# Side-chain swaps in a minibinder against a DUF2383 protein

The target is a DUF2383 domain-containing protein, or possibly one domain of it. The site is mostly helical and mixes hydrophobic side chains with charged ones.

Target sequence: MSYPEYQADLQRIHESEVYGRAVFDTAARLTRHRGRKAKWLALKALEEQTLQRYLDYMAQTGQSVIEPTGWALKGRAEGAALAAMPWRLAMTLVRNATGPFQEKFLRLKEHAKEEERAFFAYVYAHEKALEAFAEKELARDPDSLKAVESLLAG

Starting binder, 70 residues: VDDDDDTDEVLALLDEVFEGEDPADLEAAKAAFKASNRLKKLFGGEFDGFDFFFDAFLQTLKEYLRENKQ

Co-folded model of the target and the binder:
């Protein structure tokens, strides 16, 4: 993996967390159904945790943090859209949206040096947890948040 | 592929998705999709290869309709 590719993929983590936090925060605020609102808030909590771990990783490695441009605004618009959609469409979108992030973050994980391995594995697991949540919602599985809650616990 | 062609098809499919739903929700979804498209133009390449929510939106709408509205 070249250094420019590494830097771009690393910045993608920051962008995805700023975006995802904005999506799930807005969807939660606009969702009246208490059970669905709680699910959006759990996803938001995961985005906040991962963003904090990203910031900690960048500080620990001495790397400069570049503020993403426009991603929060994009997330707010699209979070409002998710809140307006039938639940099954929203879950299909969440599931499908994880694919491109998974590709980038799997590449980071596969090329991780030993000292980077835990962080990039966590970032990849974050995307897998979002996919698992959406898939279980579509399957009407009552334990849909299991993977998300596991990451939040620890 | 021309984004305007995909935009028109997305808007048409949203009409199908929201059949029997609250008309206000349809208008909110259309407005949000249009807002996302404007943001993509405004920020240019910032979202390039990363506009995931709506990047596969057309395919996702088709998948949803096939599974839930047939």
């Amino acid at each position: 993996m070249s250094y420019p590719e590494y830097q771009a993929d690393l910045q993608r983590i920051h962008e995805s967390e700023v975006y995802g936090r904005a999506v799930f925060d807005t969807a939660a605020r606009l969702t009246r159904h208490r059970g669905r609102k709680a699910k959006w808030l759990a996803l938001k909590a995961l985005e906040e945790q991962t963003l904090q771990r990203y910031l900690d990783y960048m500080a620990q490695t001495g790397q400069s943090v570049i503020e993403p441009t426009g991603w929060a605004l994009k997330g707010r618009a699209e979070g409002a859209a998710l809140a307006a959609m039938p639940w099954r469409l929203a879950m299909t979108l969440v599931r499908n949206a994880t694919g491109p992030f998974q590709e980038k973050f799997l590449r980071l994980k596969e090329h991780a040096k030993e000292e980077e391995r835990a962080f990039f594995a966590y970032v990849y697991a974050h995307e897998k947890a979002l996919e698992a949540f959406a898939e279980k919602e579509l399957a009407r599985d009552p334990d849909s948040l299991k993977a998300v809650e596991s990451l939040l616990a620890g | 592929v021309d984004d305007d062609d995909d935009t028109d098809e997305v808007l048409a499919l949203l009409d199908e998705v929201f059949e029997g739903e609250d008309p206000a929700d349809l208008e909110a979804a259309k407005a949000a999709f249009k807002a996302s498209n404007r943001l993509k133009k405004l920020f240019g390449g910032e979202f390039d290869g990363f506009d995931f929510f709506f990047d596969a939106f057309l395919q996702t709408l088709k998948e949803y309709l096939r599974e839930n509205k047939q």

All structures and binding effects here are computed, and however plausible, none has been measured. Each variant is built on the best design so far and compared with it.

## The central loop and its flanking helices

D48W replaces binder Asp48, whose backbone hydrogen-bonds to target Arg12. The variant likely ranks far below the starting design. The tryptophan only grazes target Lys74, and binder Phe43 loses target Thr69, so the bulky ring may disturb the loop.

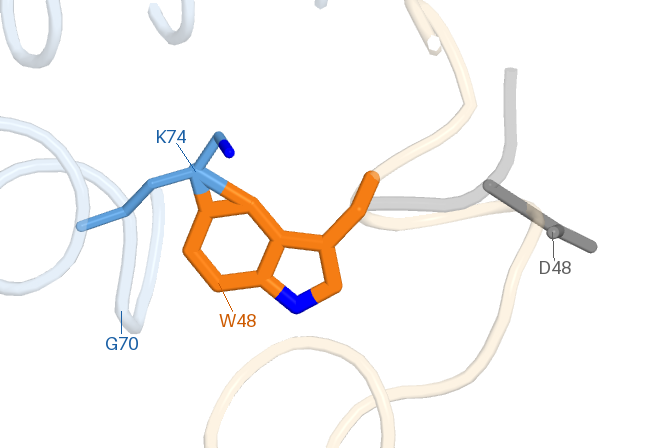
D48W near target Gly70 and Lys74, with the old side chain gray, the new one orange and target residues blue. Dashes in these pictures mark polar contacts in a single prediction; the text counts only contacts that most of the models share.

L39Q+F47Y changes binder Leu39, which rests on target Leu73, and Phe47, which lies against target Gly70, Trp71 and Lys74. The binder is predicted to hold much less strongly, and its placement becomes uncertain. Both swaps add polarity to greasy contacts, but their effects can't be separated.

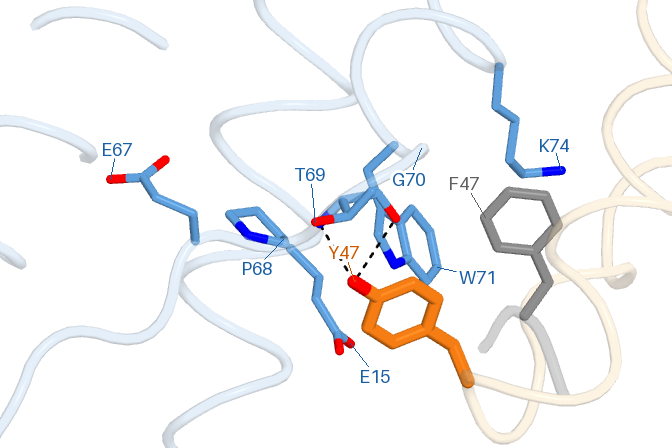
F47Y with target residues including Gly70, Trp71 and Lys74.

E63Y replaces binder Glu63, which forms a salt bridge with target Arg95 and a hydrogen bond with Asn96. This is a far weaker binder in the prediction, with no reliable binding position. Tyrosine cannot form that salt bridge, which suggests the carboxylate matters.

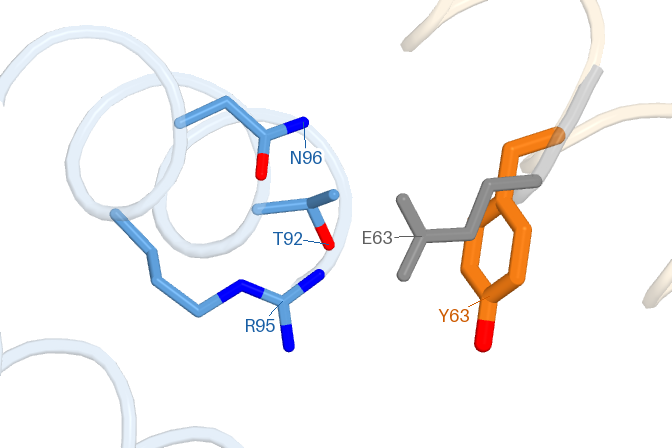
E63Y with target Thr92, Arg95 and Asn96.

## Helix 1

V17A trims binder Val17, which sits against target Pro86. The variant performs better in the model and becomes the best design so far. Ala17 lightly brushes target Pro86 and Leu89. A smaller side chain may let the helix settle more comfortably, though the contacts alone don't explain the gain.

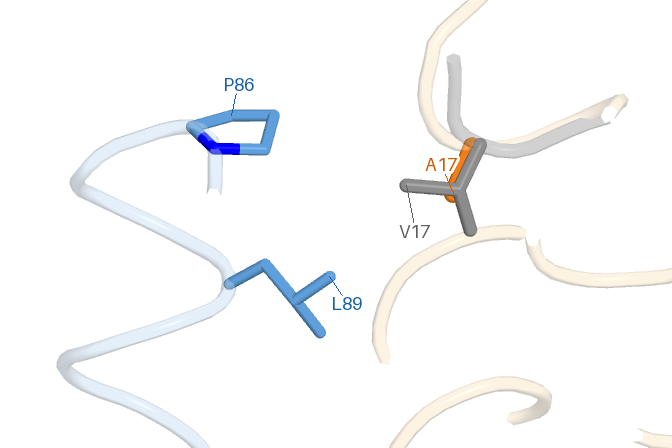
V17A beside target Pro86 and Leu89.

## The middle of the interface

L39E+F53H changes binder Leu39, on target Leu73, and Phe53, on target Glu78 and Ala81. Predicted binding drops sharply. Neither new residue keeps a stable contact, and the binder shifts, with its Asp48 now forming a salt bridge to target Arg12. That bridge apparently cannot repay the lost hydrophobic packing.

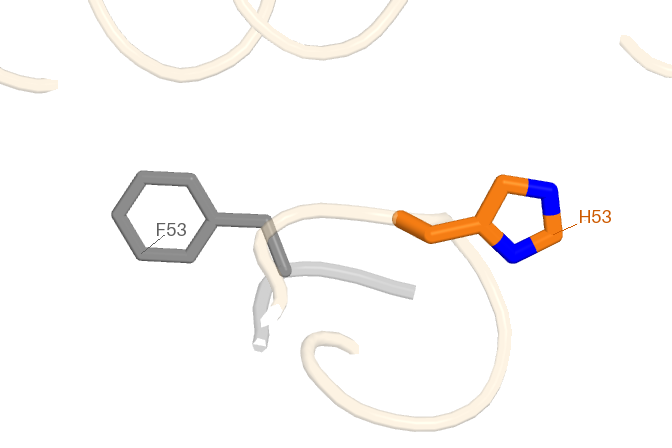
F53H, with the old binder laid onto the new pose and no target residue close enough to draw.

In E46L+D48Q, binder Glu46 starts out touching target Thr69 near the like-charged Glu15, and Asp48 has its backbone bond to target Arg12. The variant is expected to bind much more loosely. Gln48 keeps that bond, but Leu46 makes no lasting contact and binder Phe43 leaves target Thr69 and Leu73. Removing a charge repulsion seems insufficient if the loop's packing slips.

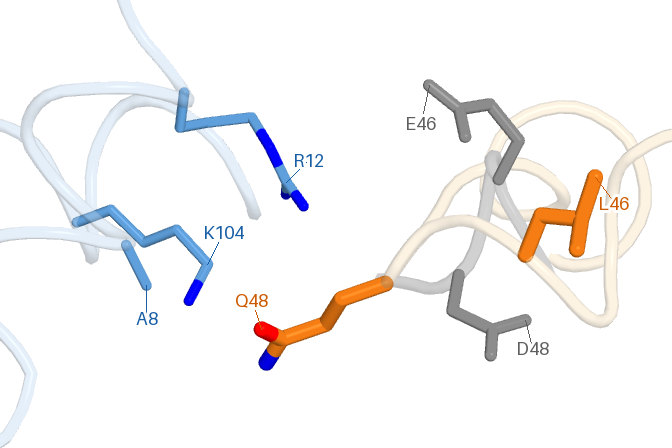
E46L+D48Q with target Ala8, Arg12 and Lys104, the old binder laid onto the new pose.

D48S+F57H alters binder Asp48 again, by target Arg12, along with Phe57, which covers target Met85 and Leu93. It likely ranks far below the best design so far. Ser48 only skims Arg12, His57 keeps just Leu93, and binder Phe50 loses target Tyr19 and Ala97. Histidine may be too polar for this patch, though the serine could share the blame.

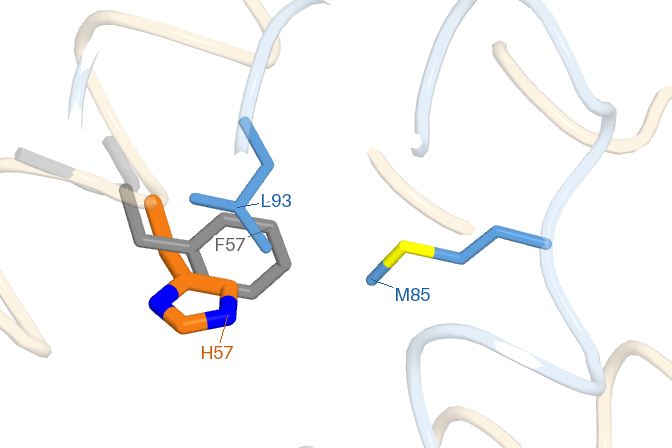
F57H with target Met85 and Leu93.

F57R changes only binder Phe57, over target Met85 and Leu93. The binder should attach much less strongly, according to the model. Arg57 finds no consistent partner, probably because this hydrophobic surface offers nothing to balance its charge.

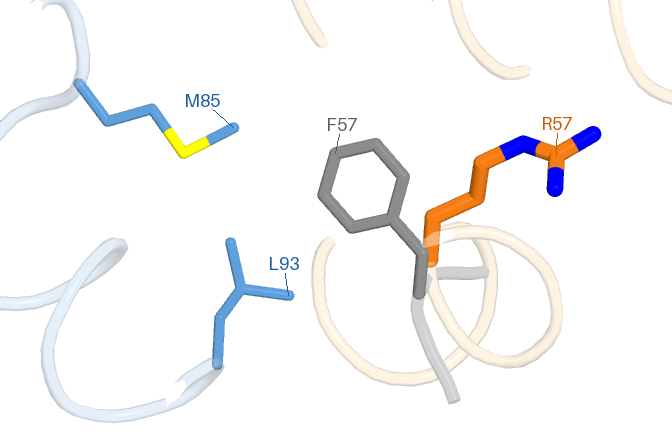
F57R with target Met85 and Leu93.

## The aromatic contacts

F18T+F43Y changes binder Phe18, against target Ala84, Met85 and Pro86, and Phe43, against target Thr69, Gly70 and Leu73. The result is a far weaker predicted binder that cannot be placed with confidence. Losing one ring or adding a hydroxyl to the other could each be responsible.

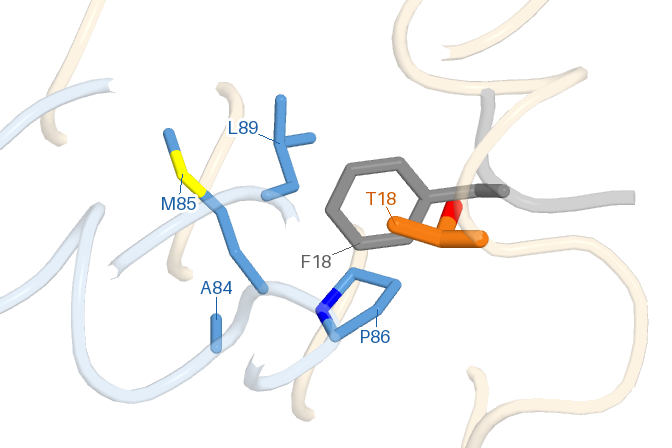
F18T with target Ala84, Met85, Pro86 and Leu89.

F50S+F53R replaces binder Phe50, nestled among target Tyr19, Trp71, Lys74, Ala97, Pro100 and Phe101, and Phe53, on target Glu78 and Ala81. It performs far worse computationally. Neither replacement holds on to the target, even though arginine could in principle pair with Glu78. Much of the hydrophobic core of the interface has probably gone.

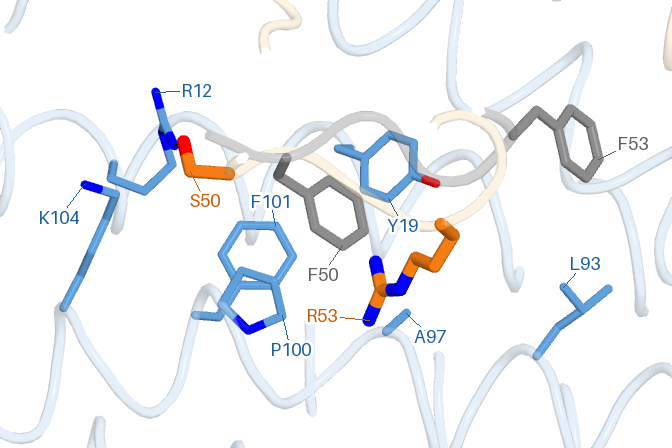
F50S+F53R with target residues including Tyr19, Ala97, Pro100 and Phe101.

F18G+F53L takes binder Phe18 off the target's Ala84 to Pro86 stretch and changes Phe53, by target Glu78 and Ala81. Modelled binding falls steeply, and no dependable pose emerges. Glycine removes packing and tends to destabilize helices, so this says little about Leu53 alone.

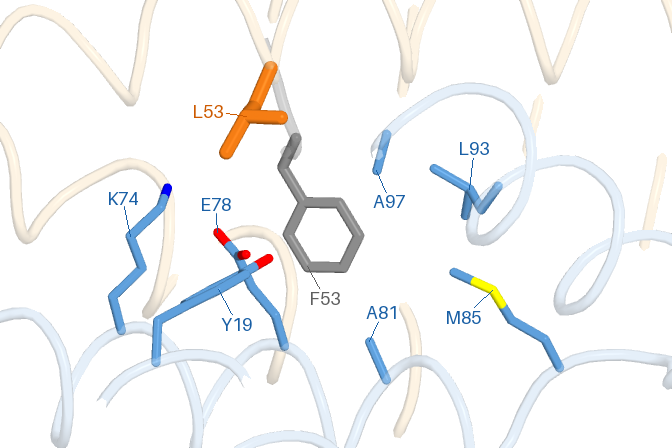
F53L near target Glu78, Ala81 and Leu93, with the variant laid onto the earlier design's pose.

D48Q+F53I revisits binder Asp48, bonded to target Arg12, and Phe53, on target Glu78 and Ala81. It is predicted to bind more loosely. Gln48 just reaches Arg12, Ile53 grazes target Tyr19 and Glu78, and binder Phe50 loses target Ala97 and Pro100. Isoleucine may not fill the space the ring did, though the glutamine confounds that reading.

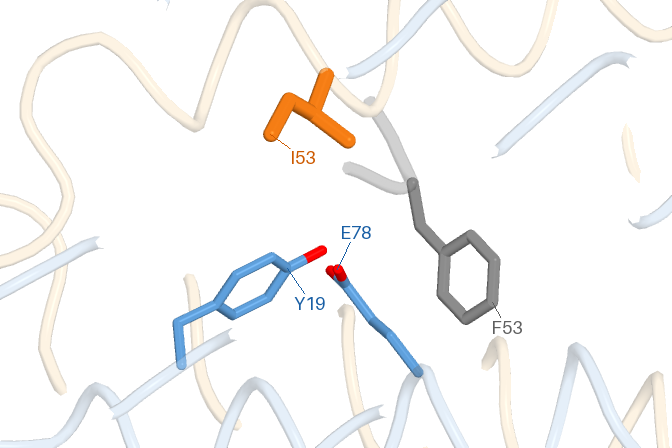
F53I with target Tyr19 and Glu78, the old binder laid onto the new pose.

## Helices 2 and 3 and the loop between them

L39I+F57L changes binder Leu39, on target Leu73, and Phe57, on target Met85 and Leu93. It likely ranks above the best design so far, and both swaps are carried forward. Ile39 touches Leu73 and also target Lys74, while Leu57 meets its partners only lightly. Binder Ser36 gains a hydrogen bond to Lys74, and Asp48 loses its bond to target Arg12, so that bond looks dispensable. Reshaping both positions while keeping them hydrophobic may let the binder seat better.

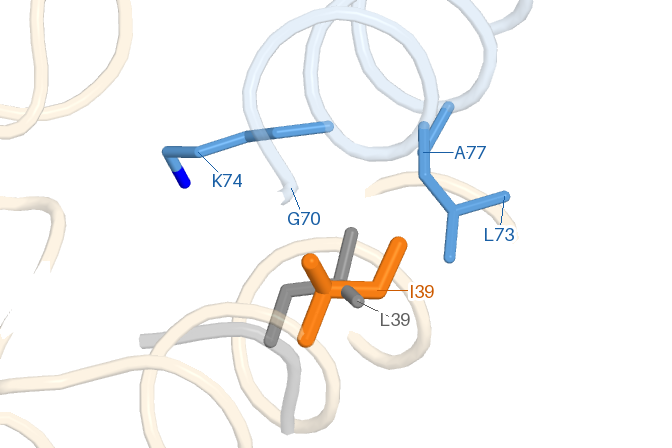
L39I with target Gly70, Leu73, Lys74 and Ala77.

F43D+F53E changes binder Phe43, on target Thr69 and Gly70, and Phe53, which now sits among target Tyr19, Val23, Phe24, Leu82, Leu93, Val94 and Ala97. The binder is expected to grip much less strongly. Neither acid keeps a contact, and the salt bridge from binder Asp51 to target Lys74 disappears. Burying a carboxylate in such a greasy pocket would be costly, which probably contributes.

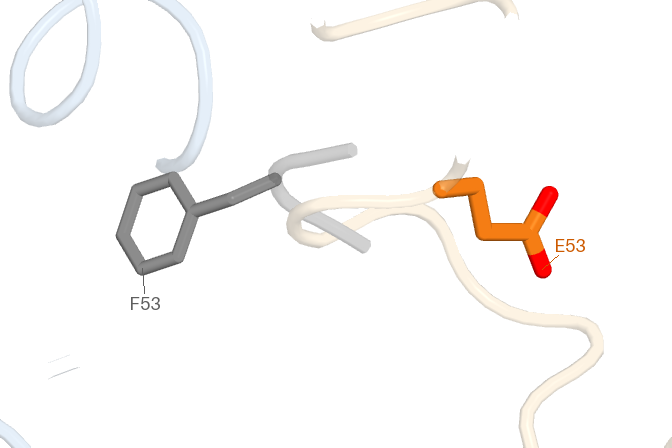
F53E, with the old binder laid onto the new pose and no target residue near enough to show.

I39Q+F43Y changes binder Ile39, on target Leu73 and Lys74, and Phe43, on target Thr69 and Gly70. This is a far weaker binder by prediction. Gln39 keeps both neighbours, but Tyr43 only brushes Leu73, and binder Phe53 loses target Tyr19, Val23 and Val94. Added polarity here may unsettle packing farther along the interface.

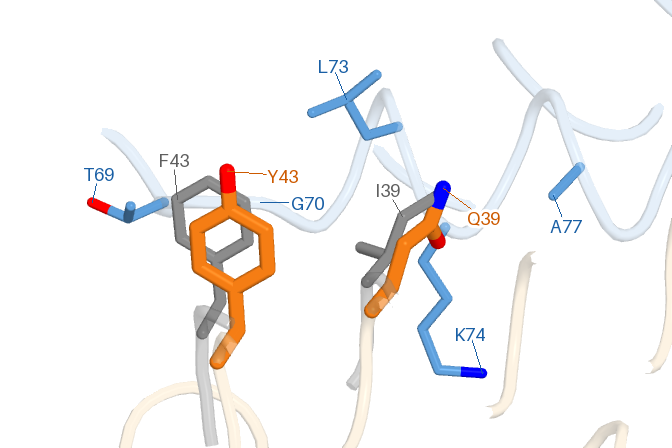
I39Q+F43Y with target Thr69, Gly70, Leu73, Lys74 and Ala77.

T60I+L61F changes binder Thr60, which touches target Thr92 and Leu93 and hydrogen-bonds to Asn96, and Leu61, which rests on target Leu89. The variant performs far worse in the model, and its position is unresolved. Isoleucine lacks the threonine hydroxyl and phenylalanine may crowd Leu89, so extra hydrophobic bulk is no general remedy.

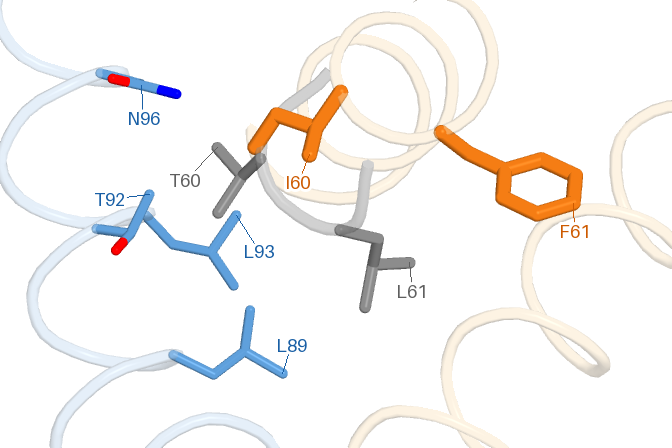
T60I+L61F with target Leu89, Thr92, Leu93 and Asn96.

D51N neutralizes binder Asp51, which forms a salt bridge with target Lys74 but lies near the like-charged Glu78. Predicted binding stays about level, and the swap is not kept. Asn51 hydrogen-bonds to Lys74, so the lost attraction and the relieved repulsion may roughly cancel.

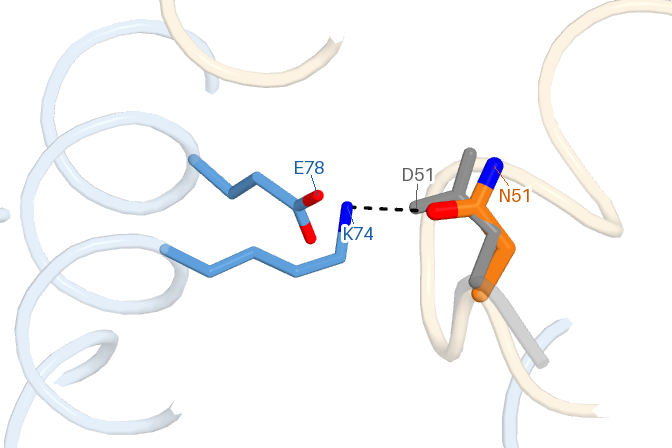
D51N with target Lys74 and Glu78.

E46V+F52P changes binder Glu46, on target Thr69, and Phe52, against target Arg12, Ser16, Tyr19, Trp71 and Phe101. The variant is predicted to bind more tightly and becomes the best design so far. Val46 grazes target Thr69 and Trp71, Pro52 sits on target Pro100 and Phe101, and binder Phe53 loses target Tyr19 and Val23. These contacts don't explain the gain. Proline may stabilize the start of helix 3, but neither swap is tested alone.

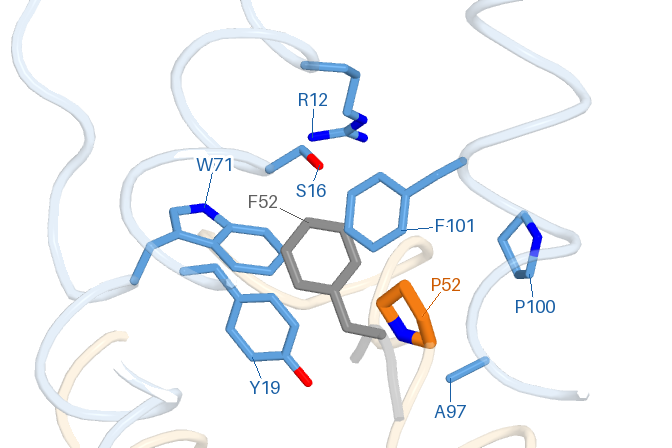
F52P with target residues including Trp71, Pro100 and Phe101.

V10I+K40R changes binder Val10, which has no regular target contact, and Lys40, which only brushes target Lys74. Predicted binding is about the same, and neither swap is kept. The new residues behave like the old, as might be expected of conservative changes at the periphery, although binder Ser36 loses its hydrogen bond to Lys74.

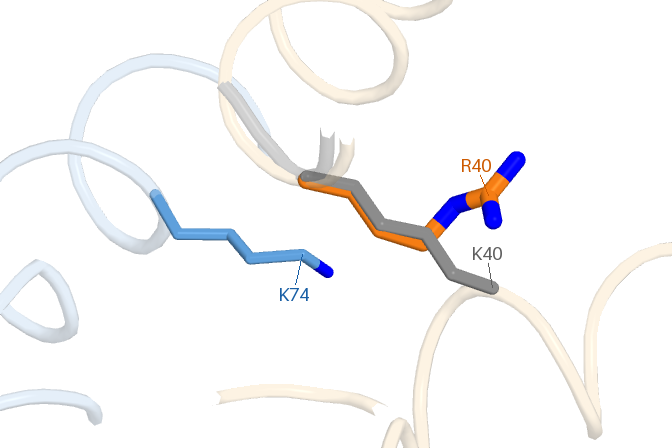
K40R beside target Lys74.

## What this target wants from a binder

The best design overall carries V17A+L39I+E46V+F52P+F57L. It is predicted to bind far better than the start, with a confidently modelled interface.

Final sequence: VDDDDDTDEVLALLDEAFEGEDPADLEAAKAAFKASNRIKKLFGGVFDGFDPFFDALLQTLKEYLRENKQ

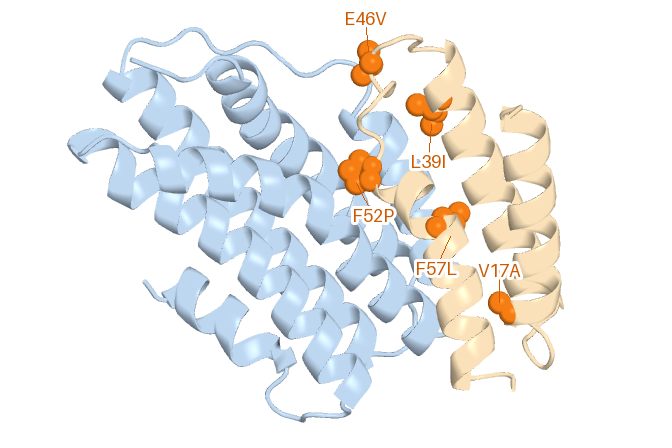
The final complex, with the target pale blue, the binder pale orange and side chains that differ from the start as orange spheres.

The predictions favor a hydrophobic face built on binder Phe18 at target Ala84 to Pro86, Phe43 and Phe47 around target Gly70, Phe50 by target Trp71, Pro100 and Phe101, and Phe53 by target Leu82 and Leu93. Every variant replacing one of these rings ranks lower, though always with a second swap involved. The models also favor alanine at binder position 17, isoleucine at 39 together with leucine at 57, and valine at 46 together with proline at 52.

On helix 3, they favor keeping binder Glu63 for target Arg95 and Asn96, and the Thr60 and Leu61 pair for target Asn96 and Leu89. Binder position 51 accepts aspartate or asparagine facing target Lys74.

The predictions argue against polar or charged side chains at binder positions 39, 43, 53 and 57, and against tyrosine at 63. Binder Asp48 is also best left alone, since every variant changing it ranks lower, even though it has no steady target contact in the final model.